Biochemist: The target is a fungal glutathione peroxidase: MASATSFYDFKPLDKRGQPFPLDSLKGKVVLVVNTASKCGFTPQFAGLESLYKDTRAAYGDDFVILGFPCNQFGNQDPGSNDTIQEFCQLNYGVSFPVLGKIDVNGEEAAPVFEWLKKEMPGLMGLKRVKWNFEKFLVGRDGTVKGRWASTTKPESLKEVVEKELTGGKA

The starting design is an 80-residue minibinder: MSPEKRRKYREMLERFGAEYVEEYARMTPEQRRLAAEYLNAIYFQAAFGVGDSEEYQRDYQAALELTAEFFERKARELAQ

Modelled complex:
């Protein structure tokens, strides 16, 4: 359905299959990442956690990272939601929300990811999510402010995240 | 690059790279070079991780050649 007009219209499922209404995040800066537990980029969980902790130390609960496990890229996240959550916590100390496993491309893609891709097409018009650990930044007003490929280290996003948190007022 | 790594990487290109062939075919030669470098960085690191050894760098360069060959071949096939 192409009628969604806002990030806050979506209610993706959490790890227990219950709705996680995104309108609970109104006014916050949100980094959305599709993740995997068996990928060459999986060590980025450590950088995501560092970014999360450091930013929340300065800005409180105004910054959120949402991890969405995805198995579409080489079957790199095949486990149950409980297994995925345990992996993230035990191996990388992840403290940000990791939600229910989804598809990000194709007919069964989660509606929030269809919206993200439409709002921020990739490099050279390559709209589809290309691999695990793509990042979308949603500003306080619910609009997509940036999109970065799997190869972008989470730590490098600190300045752009802080810019959105402060409205440019460093 | 070992025959096994080469086979794995070619399979990855066929499964995931094929989706971008139409866009690639419409690109200028400079855009094509950049797209191949961009997709190679993603796919190689997804499959084999990040490293800095001489063997890693040789494999990365070999993979880039495979990536460029794949997309150029597919673009020629579309032009038929």
């Amino acid at each position: 359905m192409a009628s969604a007009t806002s990030f806050y219209d979506f209610k993706p499922l959490d790890k227990r299959g219950q709705p996680f209404p995104l309108d609970s995040l109104k006014g916050k800066v949100v980094l959305v990442v599709n993740t995997a537990s068996k990928c060459g980029f999986t060590p980025q969980f450590a950088g995501l956690e560092s970014l999360y902790k450091d930013t929340r130390a300065a800005y409180g609960d105004d910054f959120v990272i949402l991890g969405f496990p995805c198995n579409q890229f080489g079957n790199q996240d095949p486990g149950s939601n409980d297994t995925i959550q345990e992996f993230c916590q035990l191996n990388y100390g992840v403290s940000f929300p990791v939600l229910g496993k989804i598809d990000v491309n194709g007919e069964e893609a989660a509606p929030v990811f269809e919206w993200l891709k439409k709002e921020m097409p990739g490099l050279m018009g390559l709209k589809r999510v290309k691999w695990n650990f793509e990042k979308f930044l949603v500003g306080r007003d619910g609009t997509v402010k940036g999109r970065w490929a799997s190869t972008t280290k989470p730590e490098s996003l600190k300045e752009v995240v802080e810019k959105e948190l402060t409205g440019g007022k460093a | 690059m070992s025959p096994e790594k080469r086979r794995k990487y070619r399979e990855m290109l066929e499964r995931f790279g094929a989706e971008y062939v139409e866009e690639y075919a419409r690109m200028t030669p400079e855009q094509r070079r950049l797209a191949a470098e961009y997709l190679n960085a993603i796919y190689f690191q997804a499959a084999f991780g990040v490293g800095d050894s001489e063997e890693y760098q040789r494999d990365y360069q070999a993979a880039l050649e495979l990536t460029a060959e794949f997309f150029e071949r597919k673009a020629r096939e579309l032009a038929q």

How does it sit?

Structural biologist: Two helices lie against a patch made mostly of target loops. The binder's M12, F16, I42, Y43 and A46 gather around the target's W131. Binder E19 and Y20 meet the target's stretch from L126 to K130, while binder M27, A35 and Y38 cover target L123 and M124. All the structures and changes in binding here are predictions, not measurements.

Biochemist: Rate the binder mutant Y20R+Q31L: does it help, hurt or make no difference?

Structural biologist: It is predicted to hurt, so the starting design stays as the incumbent, our best so far. Y20 lies against the target's L126, R128 and K130, while Q31 only grazes target M124. The mutant has no reliable pose. An arginine may be repelled by those two basic residues, but Q31L could also contribute.

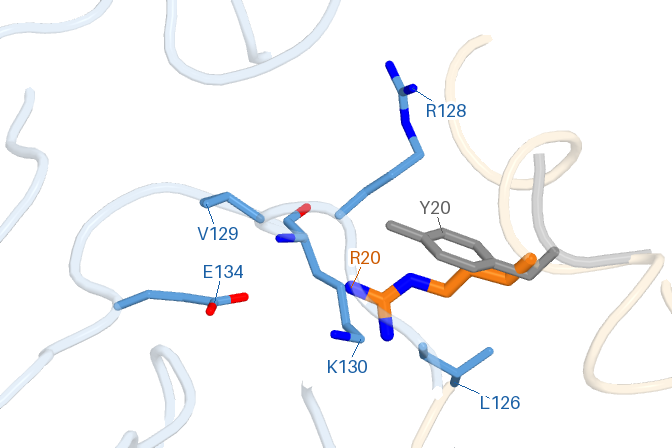
Y20R laid onto the starting pose near target L126, R128 and K130, with the old side chain gray, the new one orange and target residues blue. Each close-up shows one of several predicted models, with close polar atoms joined by dashes; the text goes by what most predictions agree on, which may be fewer bonds.

Biochemist: With E19Y+Y20E, would you expect a stronger or weaker binder?

Structural biologist: Much stronger in the prediction, and it becomes the incumbent. Position 19 gives up its salt bridge to the target's R128 but still packs against it as tyrosine. E20 keeps contact with target L126 and K130, and binder Q31 settles onto target M124. An acid plausibly suits this basic stretch, though neither mutation can be credited separately.

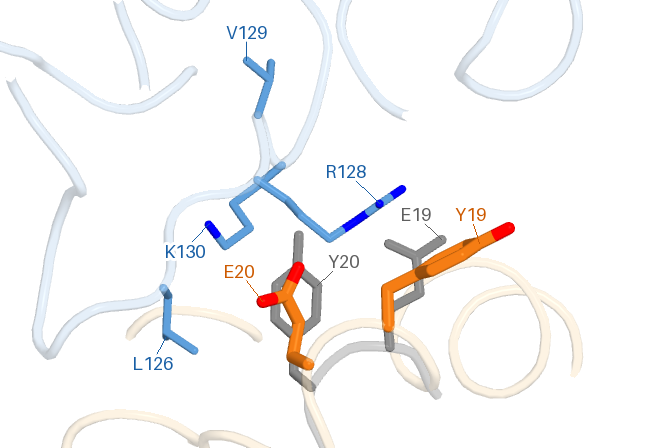
E19Y and Y20E beside target L126, R128 and K130.

Biochemist: Is Y38L a stronger binder?

Structural biologist: No, it is predicted to be weaker, and we drop it. The tyrosine on the second helix reaches the target's L123, L126, K130 and A149, whereas leucine touches only L123. The lost reach may explain the cost.

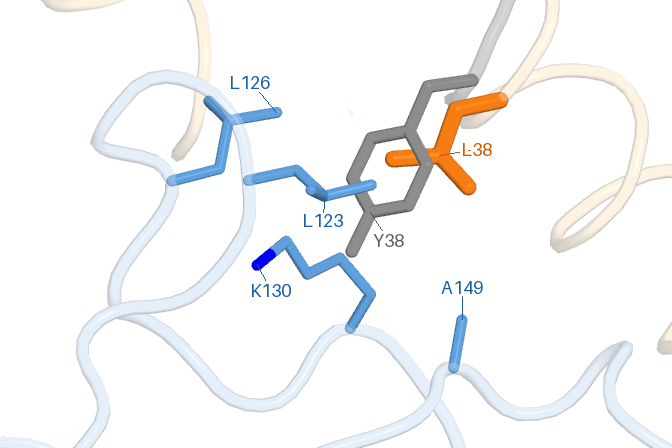
Y38L with target L123, L126, K130 and A149.

Biochemist: Is I42P predicted to improve on the incumbent?

Structural biologist: No, it is a large step backward. I42 nestles against the target's K130, W131 and A149, and with proline no dependable pose emerges. Proline lacks the backbone NH that a helix needs, so it probably distorts the second helix at the heart of the interface.

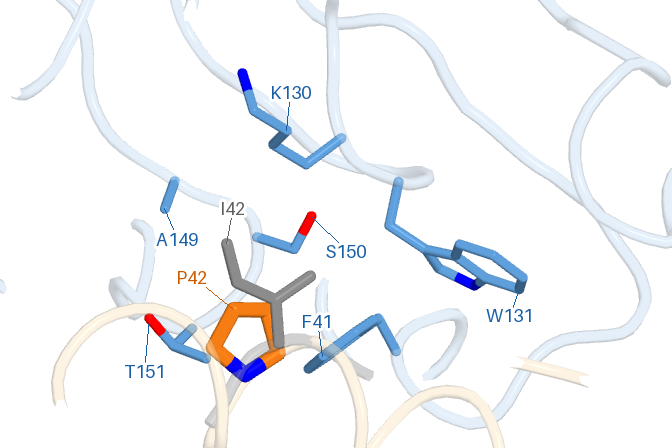
I42P laid onto the incumbent's pose near target K130, W131 and A149.

Biochemist: How do you rate E20D+Y38H?

Structural biologist: It hurts predicted binding badly and is discarded. D20 keeps its contacts with the target's L126 and K130 and even forms a salt bridge with K130. H38 holds only target L123, losing L126, K130 and A149. The new bridge does not rescue the pair, and I cannot apportion the damage.

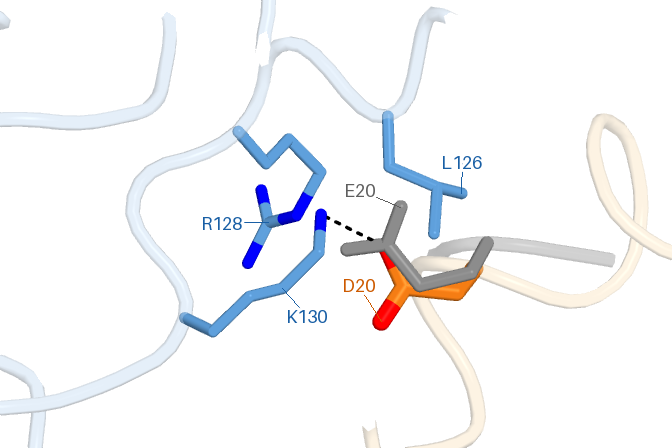
E20D beside target L126, R128 and K130.

Biochemist: Would Y19M+L39F+A46D come out stronger or weaker?

Structural biologist: Weaker, by the prediction, so the incumbent stands. M19 trades packing on the target's R128 for a backbone hydrogen bond to it, and F39 keeps target K130 but loses L126. A46 rests on target W131; aspartate there adds hydrogen bonds to target Q76, W131 and the G40 backbone. Those may not repay the cost of stripping water from a charge, though any of the three mutations could be responsible.

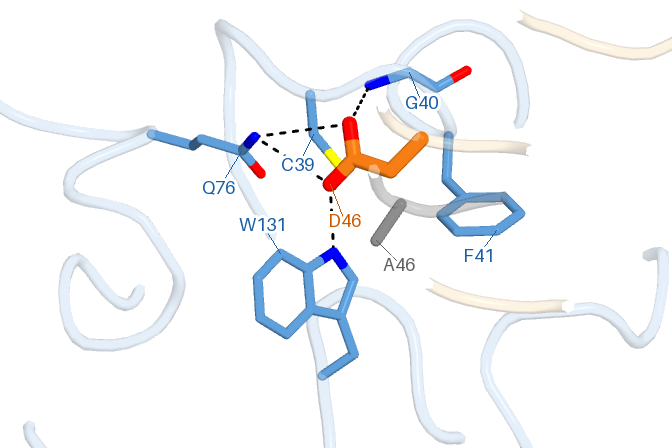
A46D among target G40, F41, Q76 and W131.

Biochemist: Does A35V bind more strongly?

Structural biologist: Yes, it is predicted to, and it becomes the incumbent. Alanine scarcely reaches the target's M124 and L126, while valine packs against both. Its extra methyl groups probably fill a hydrophobic gap, outweighing the contact that binder Y38 and L39 lose with target L126.

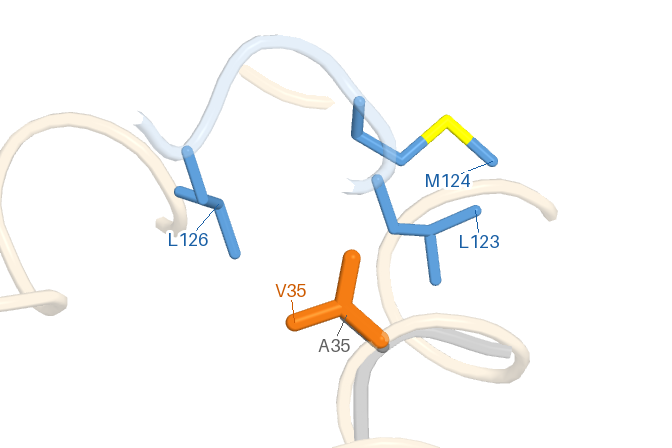
A35V next to target L123, M124 and L126.

Biochemist: Is F16E an improvement on the incumbent?

Structural biologist: No, a predicted step backward, and it is set aside. F16 lies against the target's aromatic F73 and W131. In this mutant, glutamate keeps W131 but loses F73. That loss may be the cost, despite a new salt bridge between binder E20 and target R128.

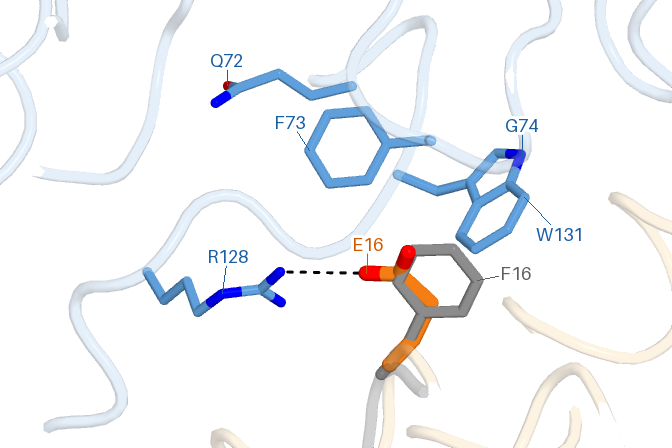
F16E near target F73, R128 and W131.

Biochemist: And F16W+Y43E+A46F: helpful, harmful or neutral?

Structural biologist: Very harmful in the prediction, so none of it is kept. All three positions border the target's W131, with Y43 making only glancing contact. The mutant cannot be placed with confidence. Two larger rings and a new charge may overwhelm that neighbourhood, but no single culprit can be named.

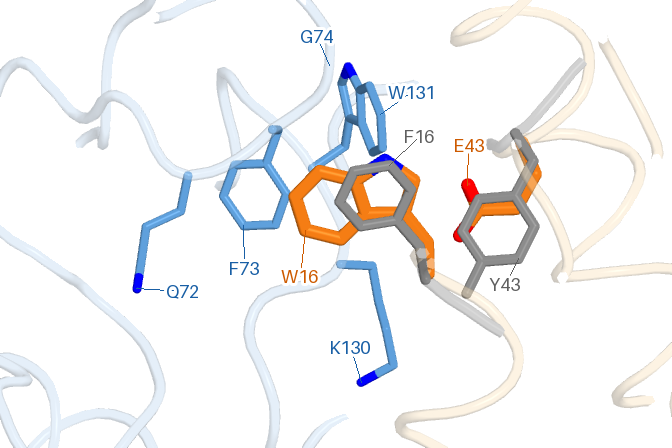
F16W and Y43E laid onto the incumbent's pose near target F73, K130 and W131.

Biochemist: Would you call M12I stronger or weaker?

Structural biologist: Stronger, as computed, and it is the new incumbent. Both side chains pack on the target's W131, so the contacts do not explain the gain. The stiffer, branched isoleucine may simply fit the ring better.

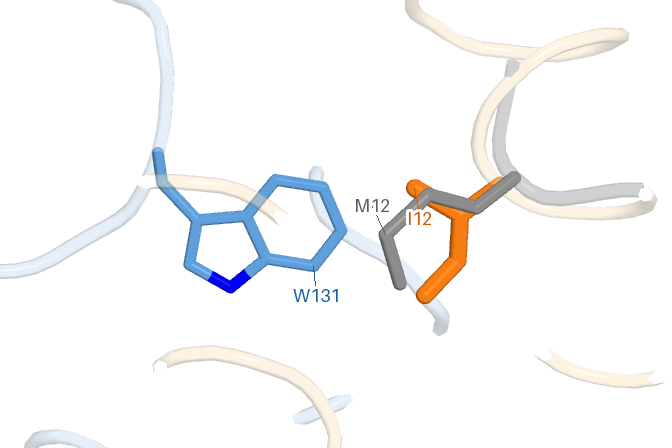
M12I against target W131.

Biochemist: Is Y19F a stronger binder?

Structural biologist: No, it is expected to bind about as well, so Y19 stays. Either ring packs against the target's R128, which suggests that the hydroxyl adds little.

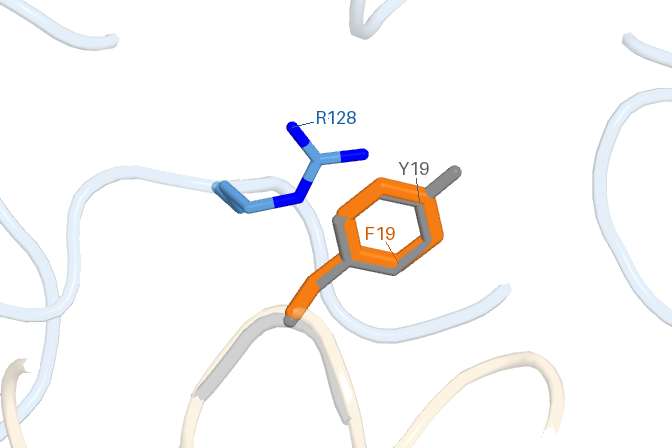
Y19F beside target R128.

Biochemist: Does E20K+Q45N improve on the incumbent?

Structural biologist: No, predicted binding falls sharply, and we drop it. In the incumbent, E20 forms a salt bridge with the target's K130, and Q45 rests on target F41. The mutant yields no trustworthy pose. Reversing the charge probably turns attraction into repulsion, though the shorter asparagine may also matter.

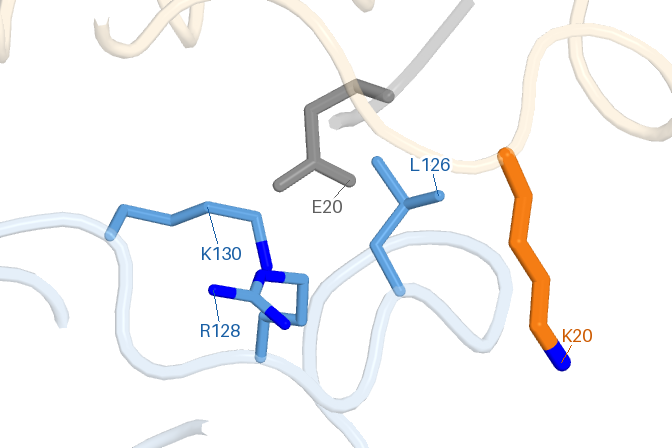
E20K laid onto the incumbent's pose near target L126, R128 and K130.

Biochemist: What is your rating of E20Y+A41I?

Structural biologist: It hurts greatly in the prediction and is rejected. Y20 packs on the target's L126 and R128 but gives up the salt bridge to K130. The binder's A41 only brushes target F41 and T151, and isoleucine there packs on T151. Meanwhile binder M27 and V35 lose target L126, and binder I42 loses target A149. Either the missing acid or the added bulk could be unsettling the fit.

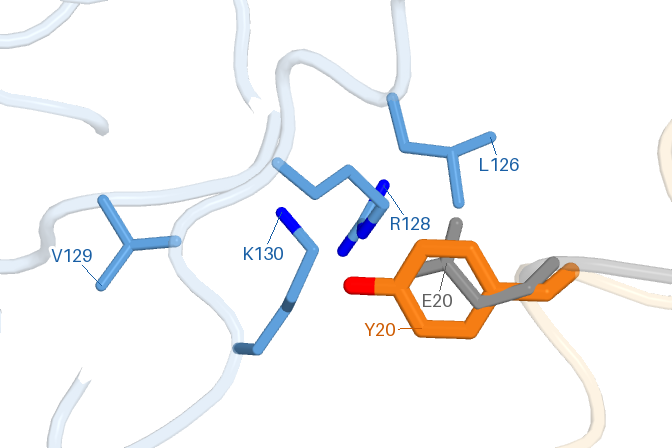
E20Y with target L126, R128 and K130.

Biochemist: Would E20K+Y38F be stronger or weaker?

Structural biologist: Far weaker, by the prediction, and the incumbent is unchanged. E20's bridge to the target's K130 cannot survive, and Y38, which touches target L123, K130 and A149, loses its hydroxyl. Again there is no convincing pose. Both E20K mutants behave this way, making the lysine the likelier cause, although it never appears alone.

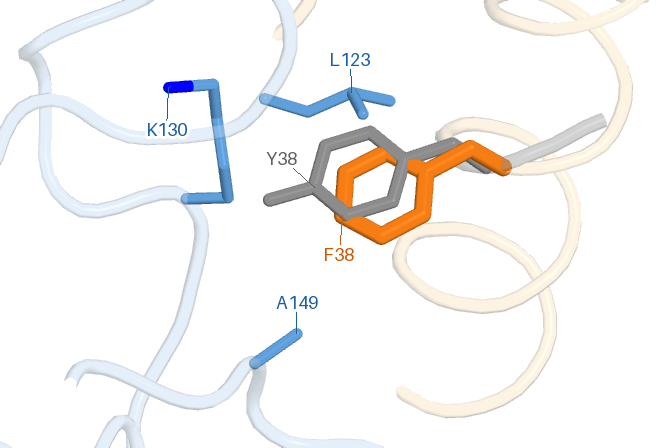
Y38F laid onto the incumbent's pose near target L123, K130 and A149.

Biochemist: Is R15Q+F16E+Y38H a stronger binder?

Structural biologist: Yes, it is predicted to be, and all three mutations carry forward. Position 15 has no lasting target contact before or after. This time E16 keeps both the target's F73 and W131 and forms a salt bridge with target R128, as does binder E20. H38 retains only target L123, while binder A46 gains a backbone hydrogen bond to target Q76.

F16E and Y38H each appeared in poorer mutants, so context evidently matters. Removing the neighbouring R15 may free E16 to pair with the target, but M12I has also arrived since F16E was tried alone, and nothing isolates the cause.

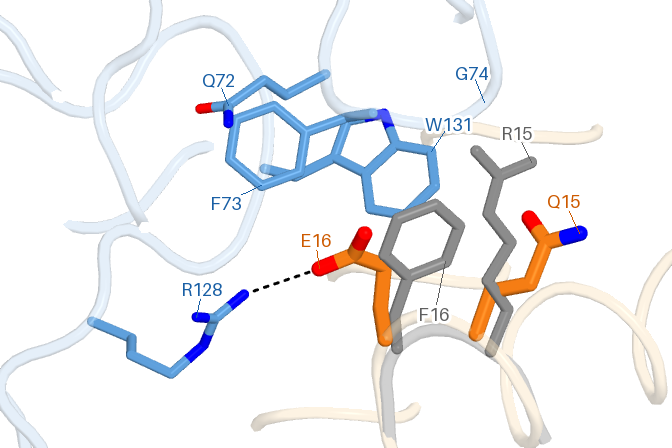
F16E and R15Q near target F73, R128 and W131.

Biochemist: Is L39I an improvement on the incumbent?

Structural biologist: No, the two are predicted to be roughly equal, and L39 stays. Leucine packs on the target's K130, while isoleucine makes no persistent contact, so that packing seems to contribute little.

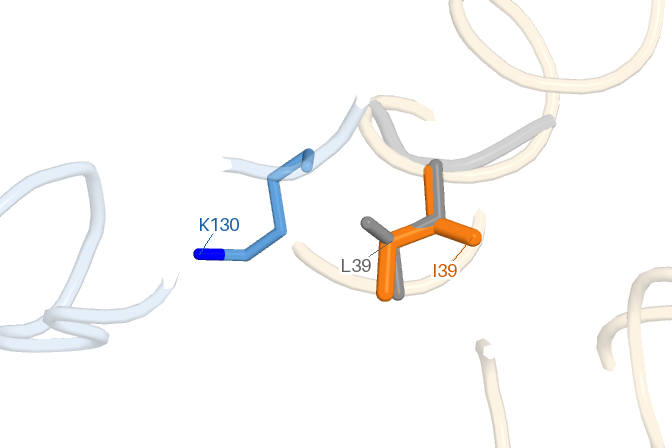
L39I near target K130.

Biochemist: Does I42V help, hurt or make no difference?

Structural biologist: It is neutral in the prediction, so I42 remains. The shorter valine lets go of the target's K130 and A149 but keeps W131, which suggests that the tryptophan is the more important partner.

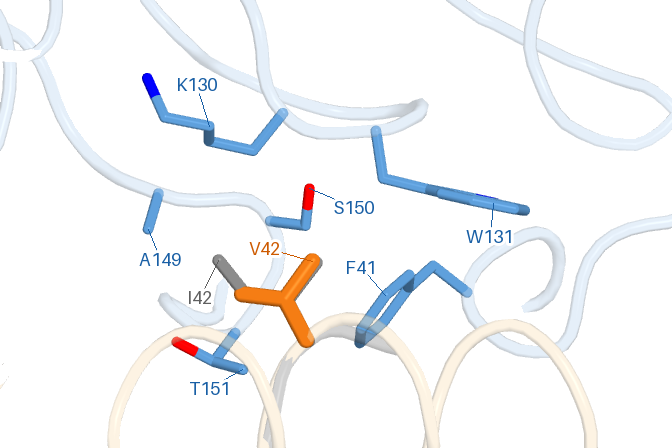
I42V with target K130, W131 and A149.

Biochemist: Which design is best overall?

Structural biologist: The one carrying M12I+R15Q+F16E+E19Y+Y20E+A35V+Y38H: MSPEKRRKYREILEQEGAYEVEEYARMTPEQRRLVAEHLNAIYFQAAFGVGDSEEYQRDYQAALELTAEFFERKARELAQ

It is predicted to bind far better than the starting design, and its modelled interface is confident.

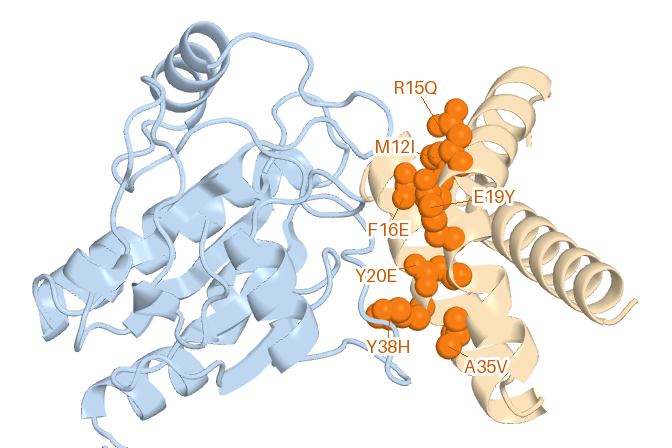
The whole final complex, with the target pale blue, the binder pale orange and side chains that differ from the start as orange spheres.

Biochemist: So what does this target want from a binder?

Structural biologist: The predictions favor hydrophobic packing on either side of a charged centre. Around the target's W131, that means isoleucine at binder position 12 and isoleucine or valine at 42, with a small alanine retained at 46. Over the target's M124 and L126, it means valine at 35, alongside binder M27.

Between them, the target's R128 and K130 suit glutamate at binder position 20 and an aromatic ring at 19, either tyrosine or phenylalanine. Positions 16 and 38 depend on context: glutamate and histidine are favored there only together and with Q15; otherwise the original phenylalanine and tyrosine do better.

The predictions argue against proline at 42 and leucine at 38. Less firmly, since the evidence comes from combined mutations, they also argue against positive charge at 20 and added bulk or charge at 46. An extra salt bridge or hydrogen bond is no guarantee of better predicted binding.